# Designing a minibinder against a Xanthobacter phage tail assembly protein

Target, phage tail assembly protein from Xanthobacter (possibly one domain): MASTTITLDEPVLGHGGEIRTLTVREPKGHEFFEFGEPFSHARNPDGTIYSIEIDGVLKKYVAACVENAGEPELMRLCLADAMAVKDAVLGFFTGARLKNSAKSATS

Starting binder: NNEDEEEEEYIWAAEGMMRMIRGGRVNFDKLVAVVKKMSPQTIRQLFAQFAKHPDLVREVRRRL

Modelled complex:
């Protein structure tokens, strides 16, 4: 199971002491079945793709996938660190989609 | 031709390129593998979307 480590710009105080890093694990398949897609994509009028975060779903993945902090600590993250955690989760989905697209047998 | 599958390939290749622009981590070999499955027309469209990032486009193109 893949994971990534985020070094916090502003450490937060957890029950067991100061937390300076967060470990974000890859979402599990059963979490995808339960929570669904954390973002979607749309096209601008000029044909370019942009992404749209689904905040209600994404927060479920954040809560499930951050291994060394709970909701109290997550609620105290500064903006930049909160954005980094969200990006780590979305990165795992992009990686999984690229992997599946690269190996898809099509004719 | 499978236009729905090519649309999915485009979406996720473009998302991968957007993440690289932000400094995010991407499995670059898988990104390239997806781009290789696209038609020349679709590849041109993808590179046009990222024309403001010529170093990234050049790096992907070198791997094709």
């Amino acid at each position: 199971m893949a994971s990534t480590t985020i070094t916090l710009d502003e450490p937060v105080l957890g029950h067991g002491g100061e937390i300076r890093t967060l470990t974000v694990r890859e979402p599990k398949g059963h979490e995808f079945f339960e929570f669904g897609e954390p973002f979607s994509h749309a096209r601008n009028p000029d044909g370019t793709i942009y992404s749209i975060e689904i905040d209600g779903v994404l927060k479920k993945y954040v809560a499930a996938c951050v291994e060394n902090a709970g909701e109290p600590e997550l609620m105290r993250l500064c903006l930049a660190d909160a954005m980094a955690v969200k990006d780590a989760v979305l990165g795992f989905f992009t990686g999984a989609r690229l992997k599946n697209s690269a190996k898809s047998a099509t004719s | 031709n499978n236009e729905d599958e090519e649309e999915e390939e485009y979406i996720w290749a473009a998302e991968g390129m957007m993440r690289m622009i932000r400094g995010g981590r991407v499995n670059f070999d898988k990104l390239v593998a997806v781009v290789k499955k696209m038609s020349p027309q679709t590849i041109r469209q993808l590179f046009a979307q990222f024309a403001k990032h010529p170093d990234l486009v050049r790096e992907v193109r070198r791997r094709l």

Every structure and binding effect described here is a computer prediction, not a measurement.

## 1. Binder position 11

The starting binder is the first reference. Its Ile11, in helix 1, rests against His41 on a target strand. What happens on changing isoleucine 11 to glutamine?

Result: Predicted affinity falls sharply. No reliable bound structure emerges, which suggests that a polar amide is a poor substitute for a nonpolar group against this ring.

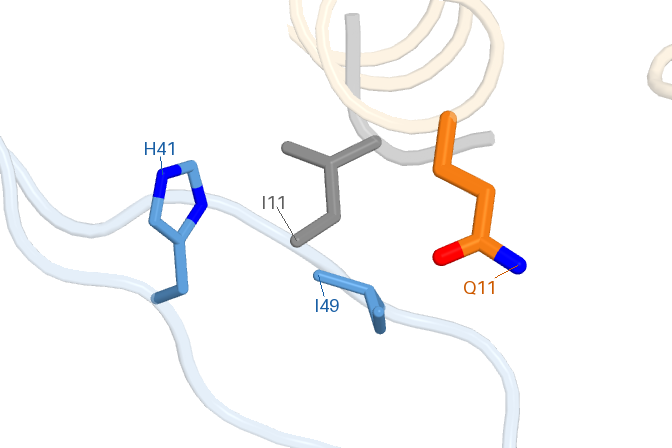
Isoleucine 11 to glutamine near target His41 and Ile49, with the old side chain gray, the new one orange and target residues blue. Each close-up shows one of several predicted models, with close polar atoms joined by dashes; only those that persist from model to model count as bonds in the text.

## 2. Binder positions 5 and 11

In helix 1, Glu5 hydrogen-bonds to target Ser104, while Ile11 touches target His41. How does glutamate 5 to arginine fare alongside isoleucine 11 to glutamine?

Result: Predicted binding is greatly reduced, with no dependable placement on the target. The glutamine does this by itself, so the arginine's own effect is unclear.

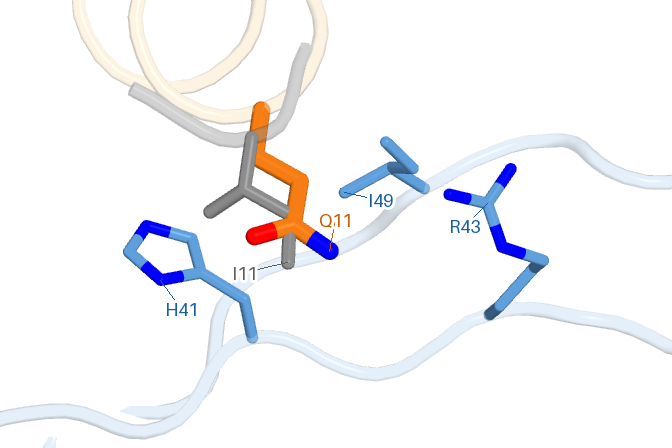
Isoleucine 11 to glutamine, with target His41, Arg43 and Ile49.

## 3. Binder position 33

Ala33, in helix 2, only grazes Ala102 on the target's helix. What does alanine 33 to tryptophan do?

Result: The edit is predicted to destabilize the complex severely. The bound arrangement becomes uncertain, perhaps because a large indole cannot fit where the helices meet.

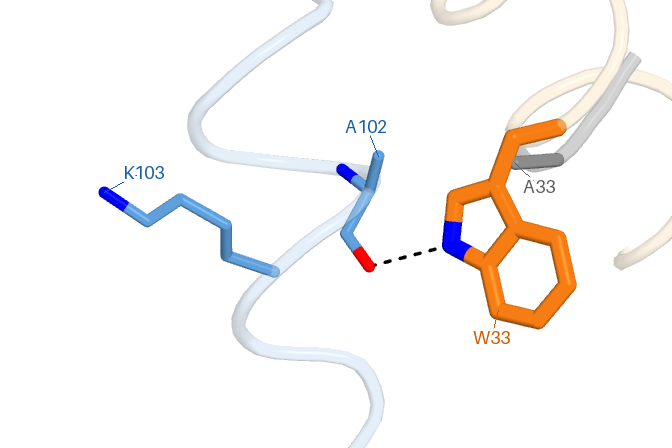
Alanine 33 to tryptophan, with target Ala102 and Lys103.

## 4. Binder position 37

Lys37, in helix 2, hydrogen-bonds to the backbone of target Ser101 and Ser104 and leans on Ala102. How does lysine 37 to arginine compare?

Result: Predicted affinity falls. Arginine bonds to the backbone of target Ser101 and Ala102, giving up the Ser104 bond and the packing. The charge is the same, so lysine's compact tip probably suits this helix end better.

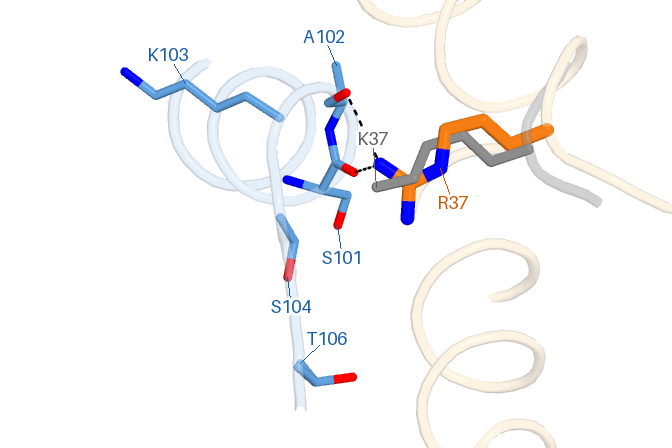
Lysine 37 to arginine, with target Ser101, Ala102 and Ser104.

## 5. Binder positions 26 and 30

Val26, in a loop, brushes target Leu98, and Lys30, in helix 2, lies against target Leu98 and Lys99. What follows from valine 26 to isoleucine with lysine 30 to aspartate?

Result: Predicted binding is improved, and this mutant becomes the reference. Ile26 nestles against target Thr94 and Leu98, while Asp30 adds target Ala102 to its position's contacts. Binder Arg19 and Ala33 now pack against target Leu90 and Ala102, respectively. Fuller nonpolar contact and less repulsion from target Lys99 could both help, but neither edit is tested alone.

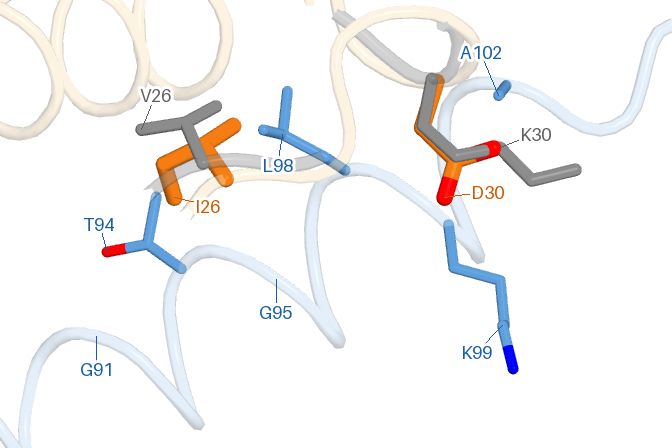
Valine 26 to isoleucine and lysine 30 to aspartate, with target Thr94, Leu98, Lys99 and Ala102.

## 6. Binder position 19

Arg19, in helix 1, forms a salt bridge and a backbone hydrogen bond with target Asp87, and lies along Leu90, Gly91 and Thr94. What is the effect of arginine 19 to phenylalanine?

Result: Predicted affinity drops steeply. The ring keeps the packing and reaches target Phe39, but both bonds to Asp87 vanish, and binder Tyr10 leaves target Arg43. Extra nonpolar contact apparently cannot replace arginine's polar tip.

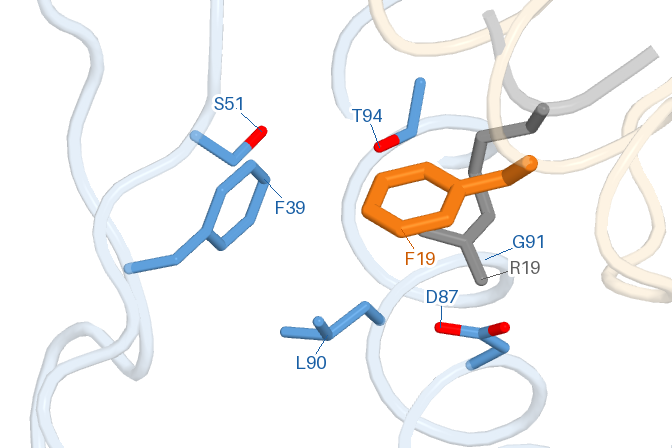
Arginine 19 to phenylalanine, with target Phe39, Asp87, Leu90 and Thr94.

## 7. Binder positions 11 and 19

Ile11 meets target His41, and Arg19 bonds to target Asp87. How does the reference respond to isoleucine 11 to alanine plus arginine 19 to tryptophan?

Result: The pair is predicted to destabilize the complex. Ala11 still touches target His41, and Trp19 lies over target Asp87, Ala88 and Gly91 without bonding. Binder Glu15 switches its hydrogen bond from target His41 to Ser51. The lost arginine bonds may matter, though either edit could contribute.

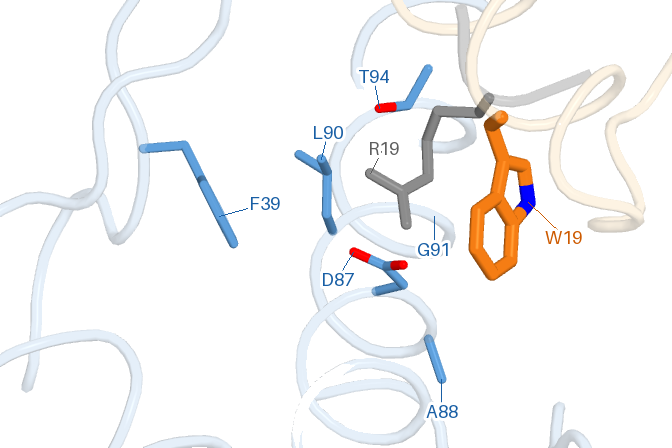
Arginine 19 to tryptophan, with target Asp87, Ala88 and Gly91.

## 8. Binder positions 12 and 37

Trp12, in helix 1, contacts target Phe39, His41, Thr94 and Arg97, while Lys37 bonds to the backbone of target Ser101. What comes of tryptophan 12 to glutamate with lysine 37 to threonine?

Result: Predicted binding is much reduced, and no convincing complex forms. Losing a ring that spans the target's strand and helix is a plausible cause, but the shorter residue at 37 may share the blame.

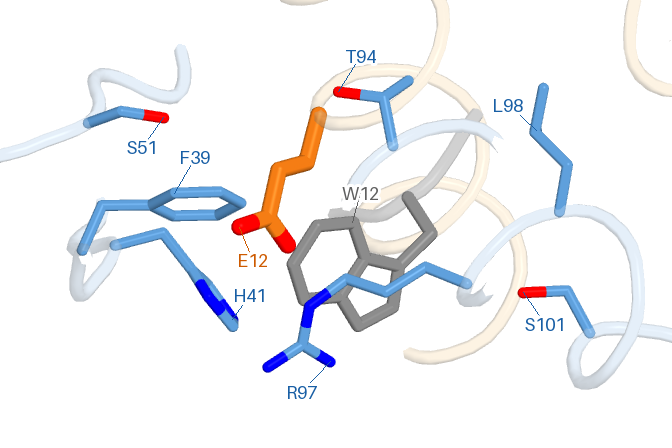
Tryptophan 12 to glutamate, with target Phe39, His41, Thr94 and Arg97.

## 9. Binder position 13

Ala13, in helix 1, makes only glancing contact with target Leu98. What happens with alanine 13 to arginine?

Result: There is a large fall in predicted affinity. The binder has no trustworthy placement, possibly because a long, charged side chain crowds the nonpolar leucine.

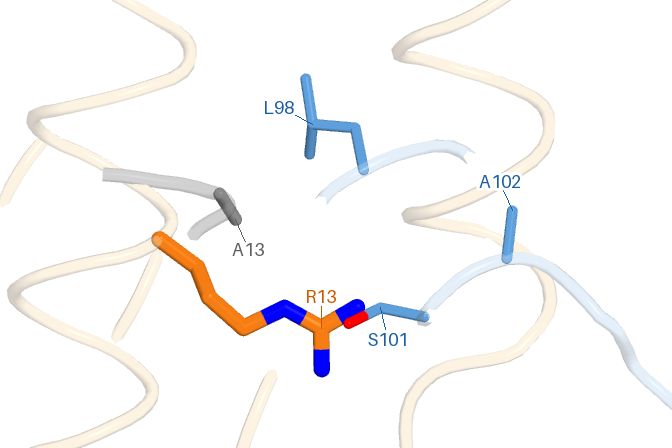
Alanine 13 to arginine, overlaid on the reference pose near target Leu98, Ser101 and Ala102.

## 10. Binder position 15

Glu15, in helix 1, hydrogen-bonds to target His41 and touches its ring, Phe39 and Thr94. What does glutamate 15 to lysine do?

Result: This edit is predicted to destabilize the complex strongly, leaving its structure in doubt. Lysine cannot accept hydrogen bonds through its side chain, which may be what this spot requires.

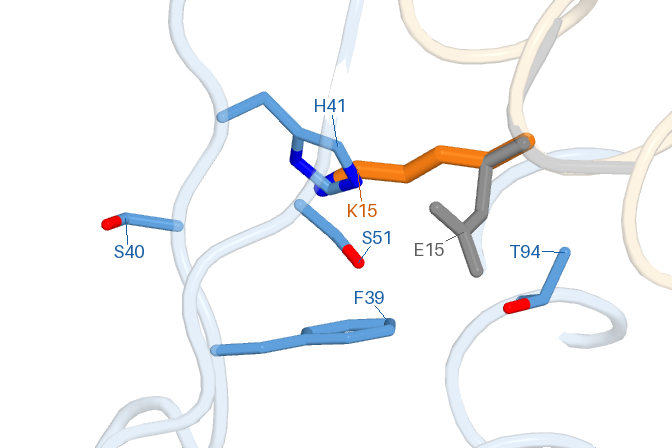
Glutamate 15 to lysine, overlaid on the reference pose near target Phe39, His41 and Thr94.

## 11. Binder position 15

The same Glu15 sits among target Phe39, His41 and Thr94. What does glutamate 15 to aspartate do?

Result: The edit is predicted to stabilize the complex and joins the reference. Asp15 leaves target Phe39 but hydrogen-bonds to both His41 and Thr94. Binder Met18 gains contact with target Ile49, and binder Lys37 bonds to target Ser104. The shorter acid seems better placed to link the target's strand and helix.

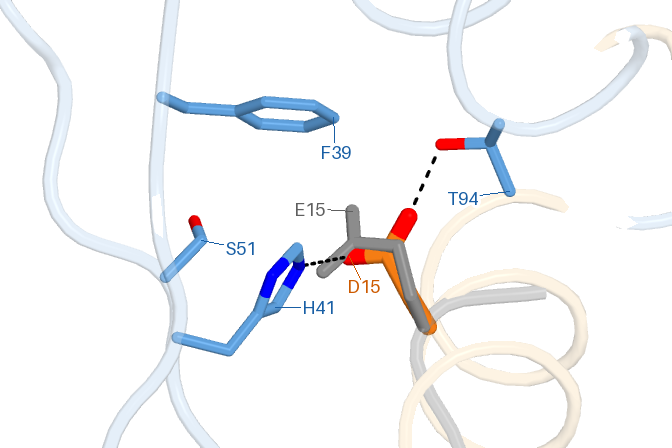
Glutamate 15 to aspartate, with target Phe39, His41 and Thr94.

## 12. Binder position 49

Gln49, in helix 3, rests on Thr48 in a target strand. How does glutamine 49 to glutamate fare?

Result: Predicted affinity falls a long way, and no binding mode is credible. The shape hardly changes, so placing a charge against the strand may be the cost.

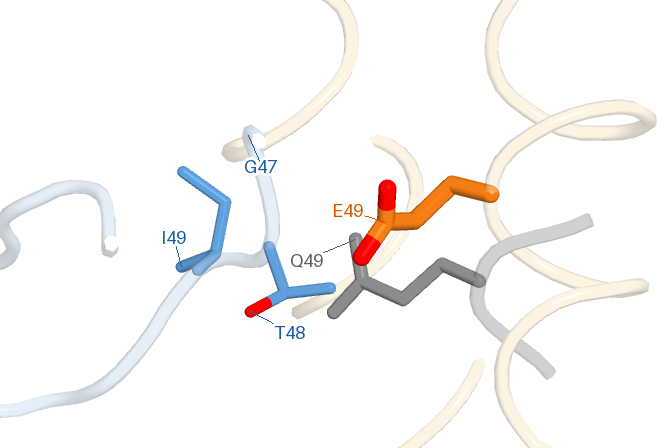
Glutamine 49 to glutamate, overlaid on the reference pose near target Gly47, Thr48 and Ile49.

## 13. Binder position 5

In the current reference, Glu5 of helix 1 has no lasting target contact. What is the effect of glutamate 5 to asparagine?

Result: Predicted binding is essentially unchanged, and the reference keeps glutamate. Asparagine finds no steady partner either, so this position probably contributes little.

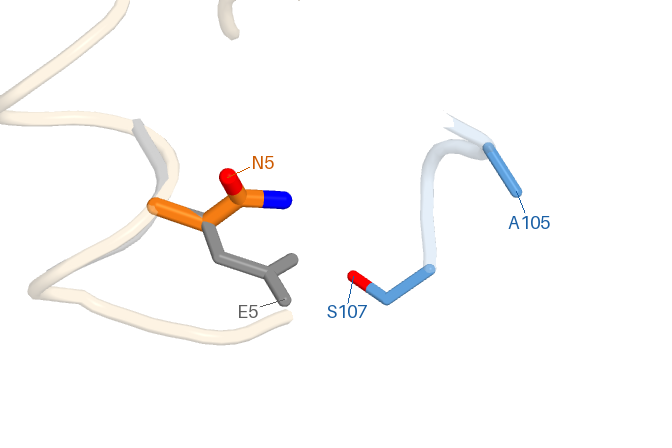
Glutamate 5 to asparagine, with target Ala105 and Ser107.

## 14. Binder position 10

Tyr10, in helix 1, lies against target Arg43 and Ile49. What follows from tyrosine 10 to glutamate?

Result: Predicted binding is drastically reduced, with no well-defined complex. An acid could in principle pair with the arginine, but the broad ring covering both target residues appears to matter more.

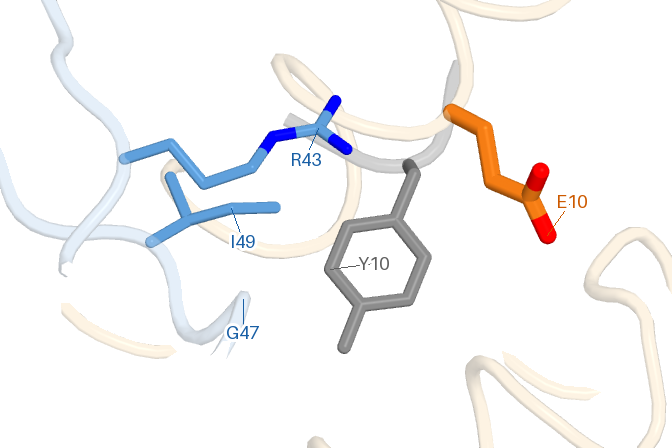
Tyrosine 10 to glutamate, with target Arg43, Gly47 and Ile49.

## 15. Binder positions 7 and 16

In helix 1, Glu7 forms a salt bridge with target Arg43, and Gly16 skims target Thr94 and Leu98. What comes of glutamate 7 to tyrosine with glycine 16 to phenylalanine?

Result: Together they are predicted to destabilize the complex greatly, and the binder cannot be placed reliably. The cause could be the removed charge pair, crowding at position 16, or both.

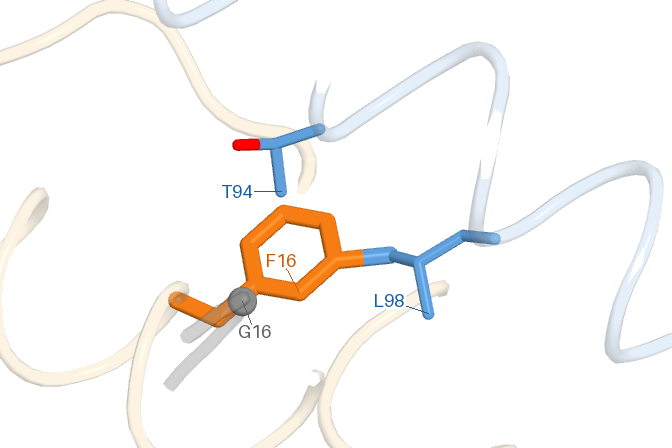
Glycine 16 to phenylalanine, with target Thr94 and Leu98.

## 16. Binder position 49

Gln49 provides helix 3's contact with target Thr48. How does glutamine 49 to asparagine fare?

Result: Predicted affinity falls markedly. Asn49 loses target Thr48 and only brushes Ile49. Binder Arg19 takes over from Arg22 in pairing with target Asp87, and binder Lys37 loses a bond to target Ser104. Given the glutamate result, this site seems to need both glutamine's length and its neutrality.

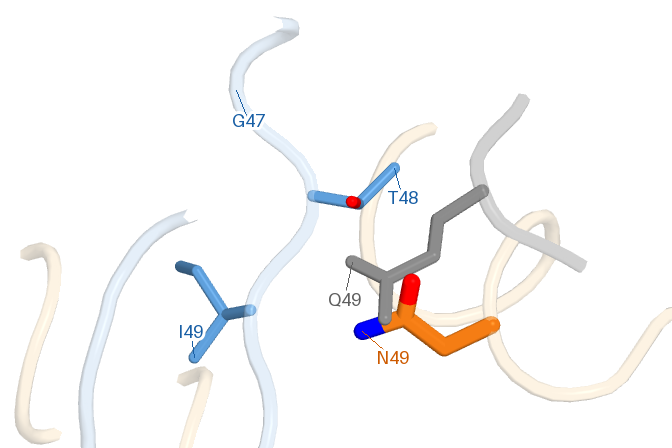
Glutamine 49 to asparagine, with target Gly47, Thr48 and Ile49.

## 17. Binder positions 15 and 19

Asp15 hydrogen-bonds to target His41 and Thr94. Arg19 now packs against target Leu90 and Thr94 and also bonds to the latter. What happens with aspartate 15 to threonine plus arginine 19 to lysine?

Result: Predicted binding is heavily reduced. Thr15 keeps only the bond to target His41, while Lys19 moves to the backbone of target Asp87 and touches Gly91. Losing both bonds to target Thr94 may explain the drop, though the edits cannot be separated.

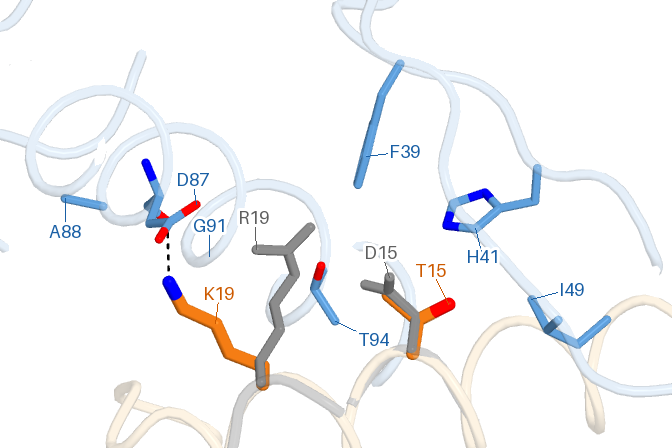
Aspartate 15 to threonine and arginine 19 to lysine, with target His41, Asp87, Gly91 and Thr94.

## 18. Binder positions 19 and 25

Arg19 engages target Leu90 and Thr94, and the loop residue Arg25 hydrogen-bonds to the backbone of target Ser3. What is the effect of arginine 19 to tyrosine with arginine 25 to histidine?

Result: Predicted affinity falls. Tyr19 lies on target Asp87 and Gly91 without bonding, and His25 has no stable target contact. Binder Ala14 and Met18 lose target Ile49, and binder Tyr10 loses target Arg43. Either missing arginine could be responsible.

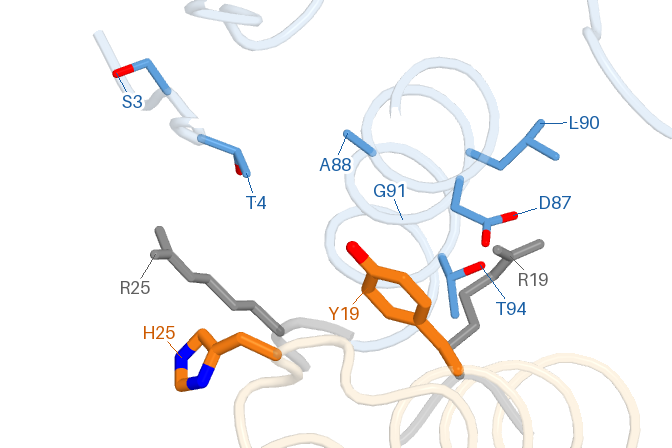
Arginine 19 to tyrosine and arginine 25 to histidine, with target Ser3, Asp87, Gly91 and Thr94.

## What the predictions favor

The best design is mutant 11, which carries glutamate 15 to aspartate, valine 26 to isoleucine and lysine 30 to aspartate. Its predicted binding is greatly improved over the start, and its interface is modelled with confidence.

Final binder: NNEDEEEEEYIWAADGMMRMIRGGRINFDDLVAVVKKMSPQTIRQLFAQFAKHPDLVREVRRRL

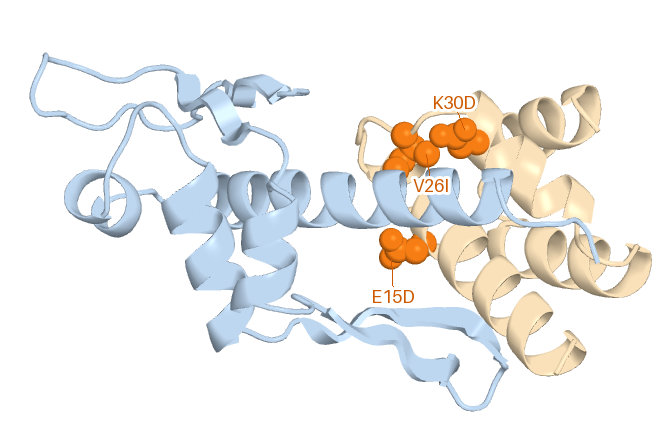
The final complex, with the target pale blue, the binder pale orange and side chains that differ from the start as orange spheres.

The predictions favor a binder whose first helix links the target's strands to its helix. They prefer a short acid at binder position 15, bonding to target His41 and Thr94, with aromatic rings at 10 and 12 and a nonpolar residue at 11. At 19, arginine fares better than every mutant that replaces it. Binder Glu7 and Arg22 supply salt bridges to target Arg43 and Asp87, though neither is tested alone.

Along the target helix, the models favor binder Ile26 and Asp30 as a pair, with Leu31 and Val34 covering target Leu98 and binder Lys37 bonding to the backbone at the helix end. Against target Thr48, they favor a neutral, full-length glutamine at binder position 49.

The changes to avoid, by these predictions, are bulk at binder positions 13, 33 and possibly 16, glutamine at 11, a positive charge at 15, rings at 19, and acids at 10, 49 and probably 12.